Biochemist: The target is a cupin domain-containing protein: MHITRLADAKPFDPPGHRGVGPVRLQGGETAPTEGITVALSHYLPGGQAEMAPQPAETVYVVVAGELVVISEGTEETLRLYDSAHFTAGTLRQVTNRTQLPASILVIRPTGG

The starting nanobody, numbered sequentially along its chain, is: QVQLVETGGGLVQAGGSLRLSCAASGSTSSINSIGWFRQAPGKEREFVATINWKRDKAYYADSVKGRFTISRDNGKNMVYLQMHSLKPEDTAIYYCAAIVEDPYGDYGGFAYWGQGTQVTVSS

Predicted structure:
């Protein structure tokens, strides 16, 4: 069992993101995993991930606030504990259109 | 660590065809995806197409589906955007961009960008 305490979670700076602050929970230098990575991404009001393909199979789980996801010509608002699955290469854009912070778990395979 | 160079832009009449090329160099073994974006004067940069390196699968913006084809040359680090049935609204600077793999899954967008190539479609 490996525990990452949130106070020790390392931030990172993904390209194509504005007003988004993610931290690594599992899967990284300090918490290596065999096949699964988990990030916690915080979106400020107006924060956005630019339209881009998912580099690997991805799951989002909303854990605070709400986020608008645009994918494959569809726009959906995800709220607390809503989740979305994306196959690798699926285009998505993510935006916080509210005046409150929003947060998601981002779950992906390692090295994928 | 990845350099991208676009070629093949130019002037073409409406209904015409053009092929853009993107040459990747440097740490190319880490590339996950190569994509094309475009930017018209006074507009935001717009996604056009991408190809995933591992799956050899392409994805397109709705505005170009059926008219544009993205492809790669295996082993050459070349990506092509074949454009058919060109319209004046396709006029833009076209950029090649790359997503690189990160061993910890930190890649969420295009990190490396070319300088762009102009495409002009006249009536």
């Amino acid at each position: 069992m490996h525990i990452t305490r949130l106070a020790d979670a390392k931030p990172f700076d993904p390209p194509g993101h504005r007003g988004v602050g993610p931290v690594r929970l599992q899967g990284g230098e300090t918490a290596p995993t065999e096949g699964i990575t988990v990030a916690l991404s915080h979106y400020l009001p107006g924060g956005q991930a630019e339209m881009a393909p998912q580099p690997a199979e991805t799951v989002y789980v909303v854990v605070a606030g709400e986020l608008v996801v645009i994918s494959e010509g569809t726009e959906e608002t995800l709220r607390l504990y809503d989740s979305a699955h994306f196959t690798a290469g699926t285009l998505r854009q993510v935006t916080n259109r509210t005046q409150l912070p929003a947060s998601i778990l981002v779950i992906r395979p390692t090295g994928g | 660590q990845v350099q991208l160079v676009e070629t093949g832009g130019g002037l073409v009449q409406a209904g015409g065809s053009l092929r853009l090329s993107c040459a990747a160099s440097g740490s190319t073994s880490s590339i996950n995806s190569i994509g094309w974006f475009r930017q018209a004067p006074g507009k935001e940069r717009e996604f056009v197409a991408t190809i995933n390196w591992k799956r050899d699968k392409a994805y397109y913006a709705d505005s170009v589906k059926g008219r544009f084809t993205i492809s790669r040359d295996n082993g050459k680090n070349m990506v092509y955007l074949q454009m058919h049935s060109l319209k004046p609204e396709d006029t833009a600077i076209y950029y090649c961009a790359a997503i690189v793999e990160d061993p910890y899954g930190d890649y969420g967008g295009f990190a490396y960008w070319g300088q762009g190539t102009q495409v002009t479609v006249s009536s």

Structural biologist: All structures and outcomes here come from a model, so they are plausible predictions, unchecked by measurement.

Biochemist: What does F110L do in the nanobody's CDR3?

Structural biologist: Predicted affinity is lower. F110 rests against the target's strand residues A52 and P53, while the leucine variant cannot be placed reliably. Perhaps that surface needs a broad ring.

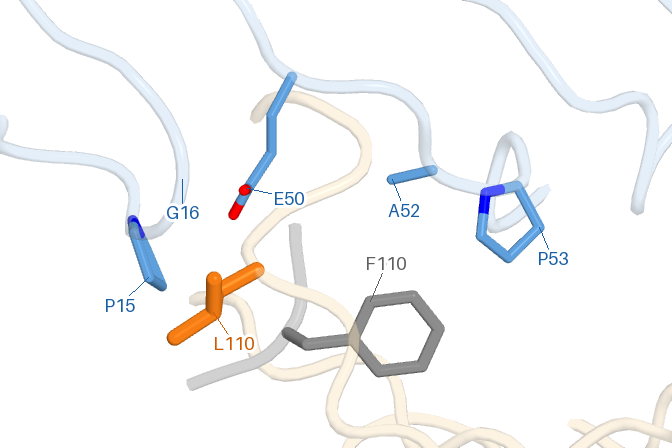
F110L near target A52 and P53, with the old side chain gray, the new one orange and target residues blue. Throughout, dashed lines are the polar contacts of just the one model drawn; the text follows the consensus of the predictions, so the two can differ.

Biochemist: And its neighbor, G109L?

Structural biologist: That lowers predicted affinity. G109 only grazes the target's P15 and A52, and the variant's pose is uncertain. Leucine may crowd the spot or restrict the loop.

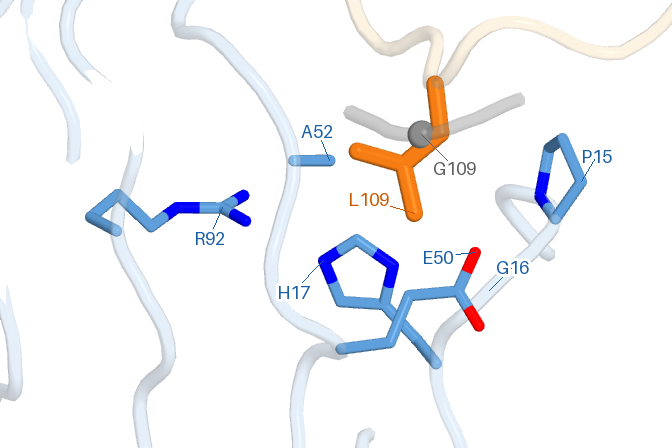
G109L near target P15 and A52.

Biochemist: What about Y107F, also in CDR3?

Structural biologist: Predicted affinity falls. Y107 lies against the target's P55, and no dependable pose emerges without its hydroxyl. The contacts don't explain why.

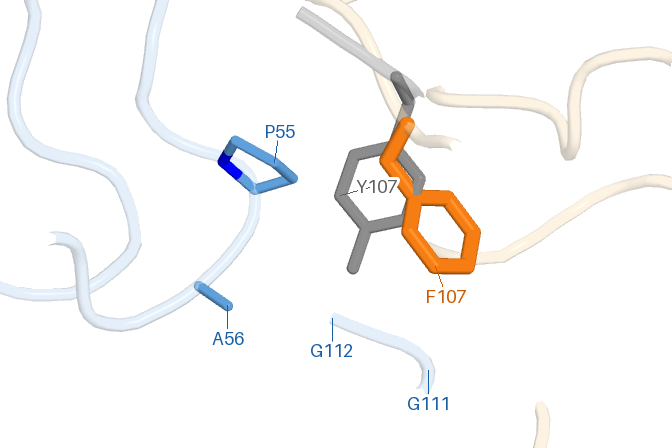
Y107F near target P55 and A56.

Biochemist: Suppose N32Y in CDR1 comes with P103D and F110Y in CDR3?

Structural biologist: Together they give lower predicted affinity. In the parent, N32 touches the target's P55 and hydrogen-bonds to its backbone, while P103 skims target T110 and G111. The variant has no trustworthy pose, and no substitution can be singled out.

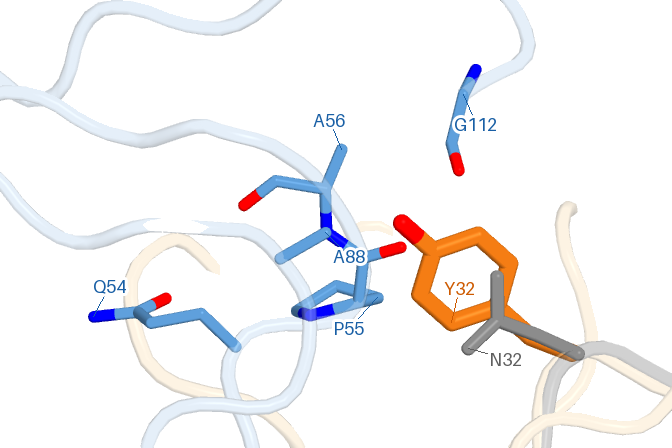
N32Y, overlaid on the parent's pose, near target Q54 and P55.

Biochemist: How does Y59L fare in CDR2?

Structural biologist: Predicted affinity is much higher, making this the new parent. Tyrosine contacts the target's G89 and L91 and hydrogen-bonds to its A88 backbone. Leucine keeps only L91, and the nanobody's N32 loses its hydrogen bond too. A compact aliphatic group may fit that hydrophobic spot well enough to outweigh those losses.

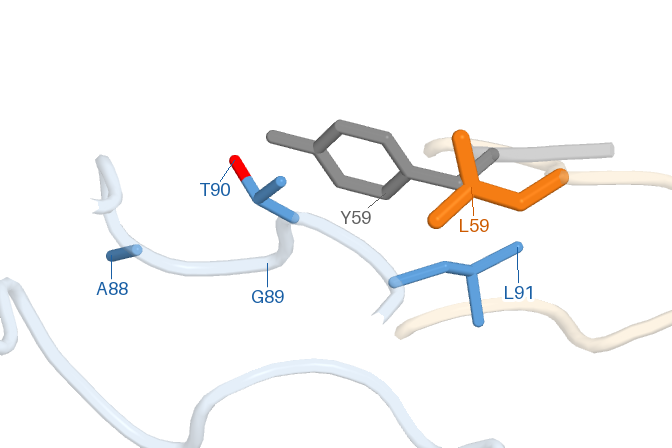
Y59L near target A88, G89 and L91.

Biochemist: What comes of G105Y in CDR3?

Structural biologist: Predicted affinity is essentially unchanged, so the parent stays. Glycine brushes the target's R108 and G111, whereas tyrosine settles against its F12 and R24. The nanobody's Y104 loses target G28, possibly offsetting that gain.

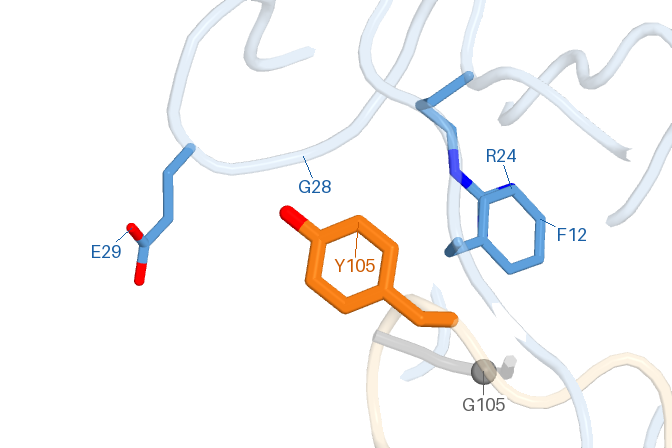
G105Y near target F12 and R24, with the parent overlaid on the new pose.

Biochemist: And Y107S?

Structural biologist: Much lower predicted affinity. Serine hardly reaches the target's P55, where the ring sat. The nanobody's Y104 gains a backbone hydrogen bond to target R24, but its framework E44 loses a salt bridge to target R18.

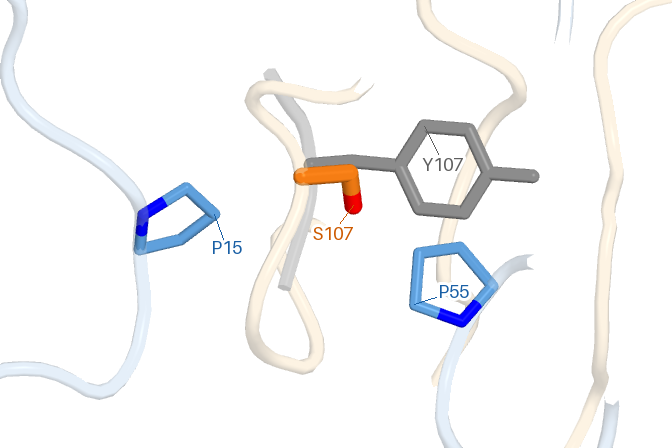
Y107S near target P15 and P55.

Biochemist: What about methionine there, Y107M?

Structural biologist: Predicted affinity drops sharply, and the pose is unresolved. A flexible hydrophobic chain apparently cannot replace tyrosine against the target's P55.

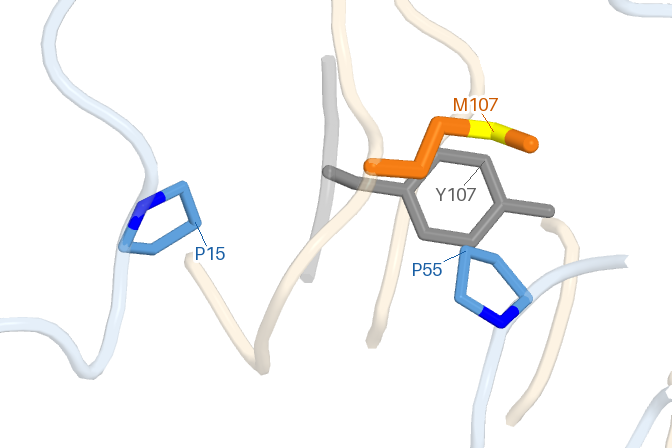
Y107M near target P15 and P55.

Biochemist: What does I99D do at the base of CDR3?

Structural biologist: It brings far lower predicted affinity. Isoleucine presses on the target's P53, and the variant has no convincing placement. Burying a charge against proline's nonpolar ring would probably be costly.

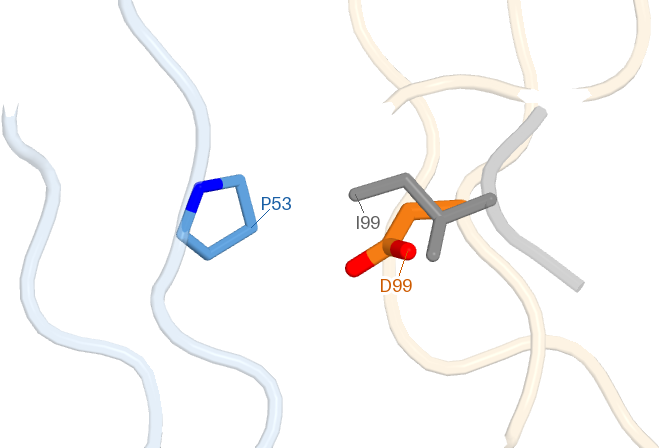
I99D near target P53.

Biochemist: And A111I, toward that loop's other end?

Structural biologist: Predicted affinity is much lower. Alanine's methyl meets P15 in a target loop. The variant's pose is uncertain, but there may be no room for a branched side chain.

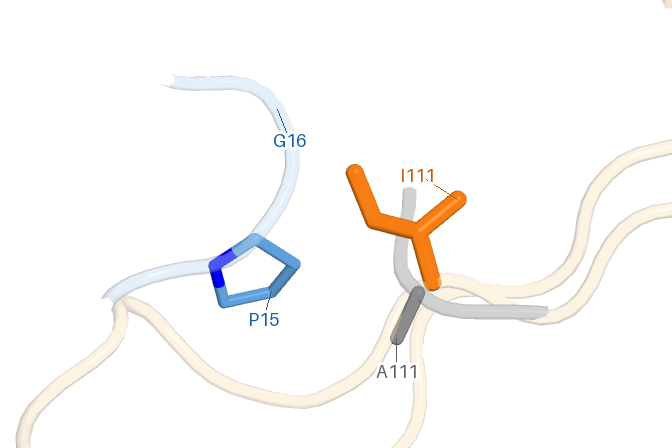
A111I, overlaid on the parent's pose, near target P15 and G16.

Biochemist: How about R55N in CDR2?

Structural biologist: The predicted affinity holds about level, and we keep the parent. Arginine only skims the target's A88 and asparagine makes no lasting contact, suggesting a peripheral position. Framework F37 loses target E50 without evident cost.

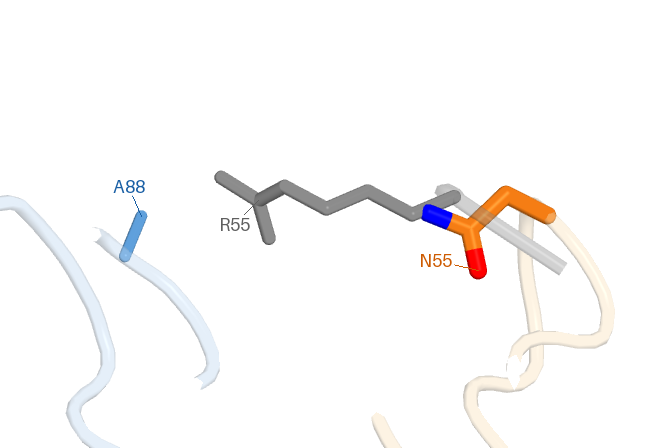
R55N near target A88.

Biochemist: What happens with S33W in CDR1?

Structural biologist: Predicted affinity is higher, and this becomes the parent. Serine scarcely reaches the target's P53, whereas tryptophan lies against it, and aromatic faces generally pair well with proline. CDR3 also adjusts: G105's backbone hydrogen-bonds to target R108, and Y107 moves from target P55 to P14.

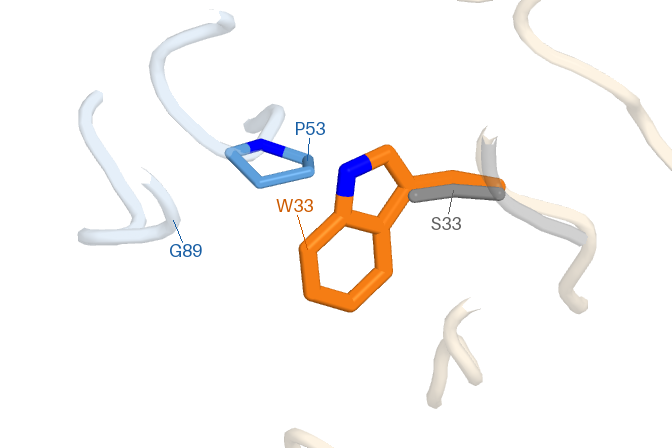
S33W near target P53 and G89.

Biochemist: What if W33I is combined with T50Y in CDR2 and G105E?

Structural biologist: The combination has much lower predicted affinity. I33 and Y50 still touch the target's P53, like their predecessors. Y50 adds contact and a hydrogen bond with target G89, and the nanobody's K57 bonds to the target's A88 backbone. But position 105 loses its bond to target R108, and framework E44 loses its salt bridge. The cause cannot be isolated.

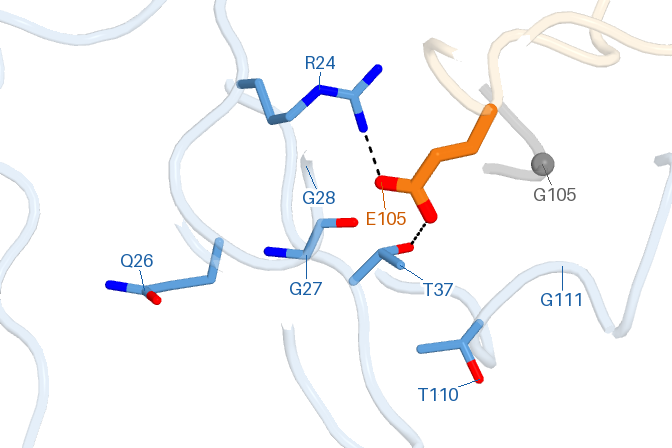
G105E near target R24, T110 and G111.

Biochemist: And L59F?

Structural biologist: Predicted affinity falls steeply. Phenylalanine touches the target's G89 as well as L91, as tyrosine did, while the nanobody's Y104 loses target E29. Both aromatics trail leucine, so ring bulk may seat the nanobody less well.

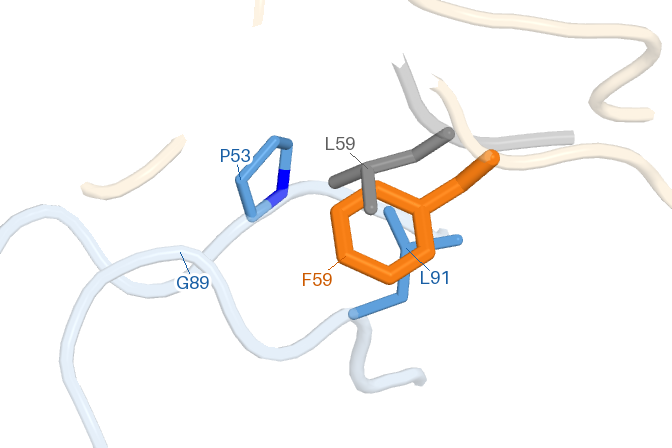
L59F near target G89 and L91.

Biochemist: What does G108S do in CDR3?

Structural biologist: It leaves predicted affinity about the same, so it isn't kept. Serine retains glycine's backbone hydrogen bond to the target's R92, adds a side-chain one and touches target P55. The nanobody's G105 loses its bond to target R108, perhaps cancelling the benefit.

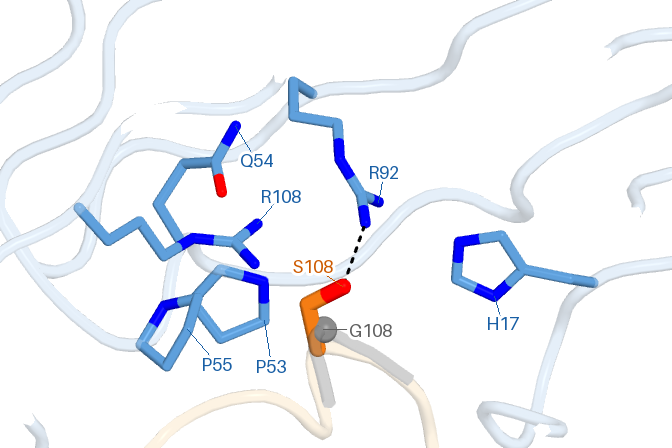
G108S near target P55 and R92.

Biochemist: How do G105Y, G108F and F110W fare together?

Structural biologist: Predicted affinity is higher, and all three pass into the new parent. Y105 spreads over the target's P55, A56, R108 and G111, and F108 also meets P55, replacing the glycines' backbone hydrogen bonds with packing. W110 keeps target A52, gives up P53 and hydrogen-bonds to the target's M51 backbone, which phenylalanine's ring cannot do.

Nearby, the backbones of P103 and Y104 bond to target G111 and R24 respectively, and Y107 shifts to target D13. The credit belongs to the set, since G105Y alone was neutral in an earlier parent.

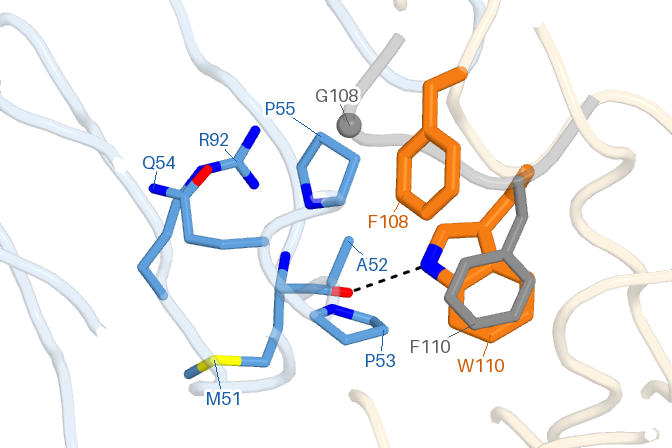
F110W and G108F near target M51, A52 and P55.

Biochemist: What about I99L?

Structural biologist: Lower predicted affinity. Both isomers contact the target's P53, but leucine's different branching may nudge CDR3. Y107 loses target D13, and Y105 trades target G111 for a hydrogen bond to the target's P109 backbone.

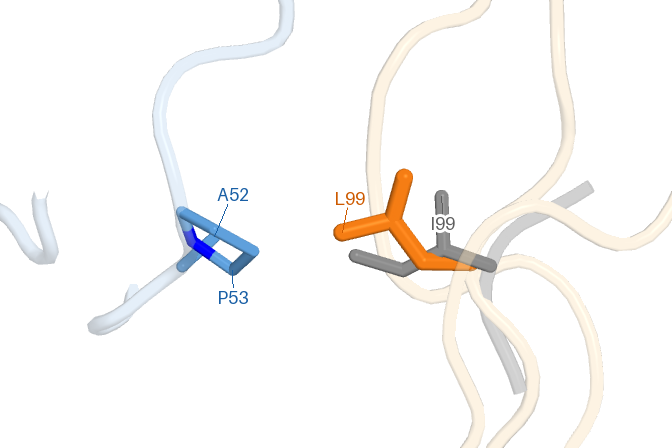
I99L near target A52 and P53.

Biochemist: And Y107N?

Structural biologist: There is little change in predicted affinity, and the parent stands. Asparagine only brushes the target's D13, where tyrosine rested, while Y105 gains a hydrogen bond to the target's P109 backbone. Position 107 may matter less now that other rings cover target P55.

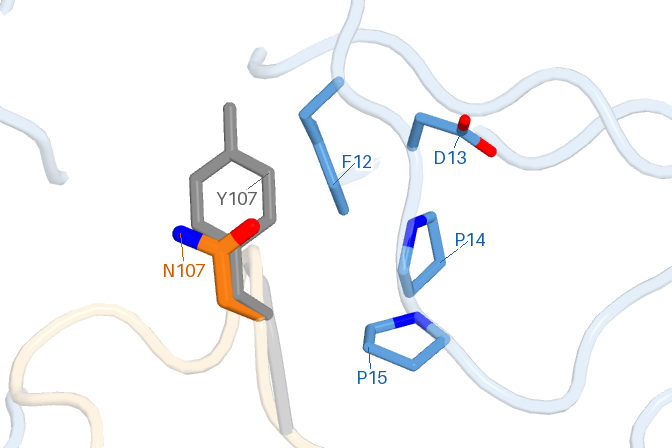
Y107N near target D13 and P15.

Biochemist: What comes of Y105W, F108S and G109K together?

Structural biologist: Predicted affinity is far lower. W105 keeps most of tyrosine's contacts, but S108 swaps packing on the target's P55 for a hydrogen bond to its P53 backbone. K109 presses on target P14 and P15, while the nanobody's A111 loses P15. Crowding or the missing ring could be responsible, but this trial cannot separate them.

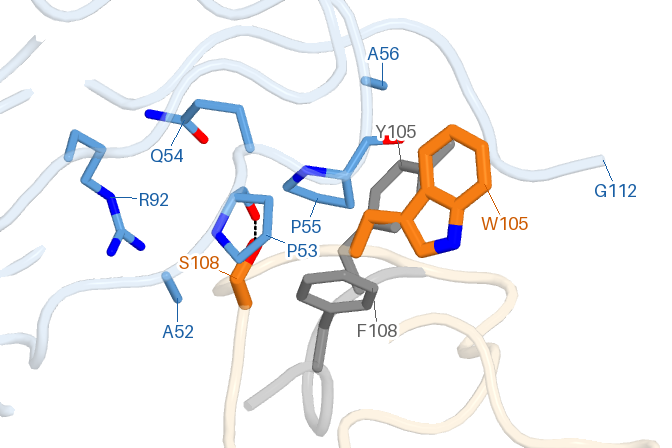
Y105W and F108S near target P53, P55 and A56.

Biochemist: Which design comes out best overall?

Structural biologist: The one carrying S33W, Y59L, G105Y, G108F and F110W, with a confidently modelled interface and much higher predicted affinity than the start: QVQLVETGGGLVQAGGSLRLSCAASGSTSSINWIGWFRQAPGKEREFVATINWKRDKALYADSVKGRFTISRDNGKNMVYLQMHSLKPEDTAIYYCAAIVEDPYYDYFGWAYWGQGTQVTVSS

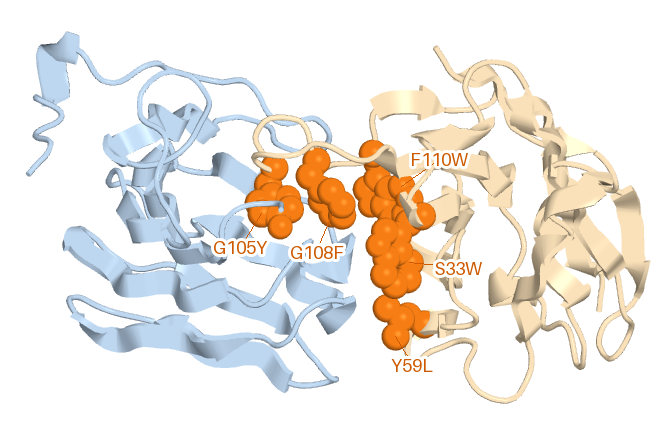
The final complex, with the target pale blue, the nanobody pale orange and side chains that differ from the start as orange spheres.

Biochemist: So what does this target want from a binder?

Structural biologist: The predictions favor nonpolar cover over its stretch from M51 to A56, especially the prolines. The nanobody supplies W33 and I99 against target P53 and, as a set, Y105 and F108 against target P55 with W110 beside target A52. Target L91 suits leucine at 59, alongside framework F47, and target P15 suits a small alanine at 111.

The nanobody's E44, R45 and D106 form salt bridges with target R18, E50 and R24 respectively, and its Y104 lies against target G28 and E29, though none was varied.

The predictions disfavor aromatics at 59, aspartate or leucine at 99, leucine at 110, and probably bulk at 109 or 111. They favor keeping tyrosine at 107 while it covers target P55. Extra hydrogen bonds alone are a poor guide, and the fit of the packing appears to matter more.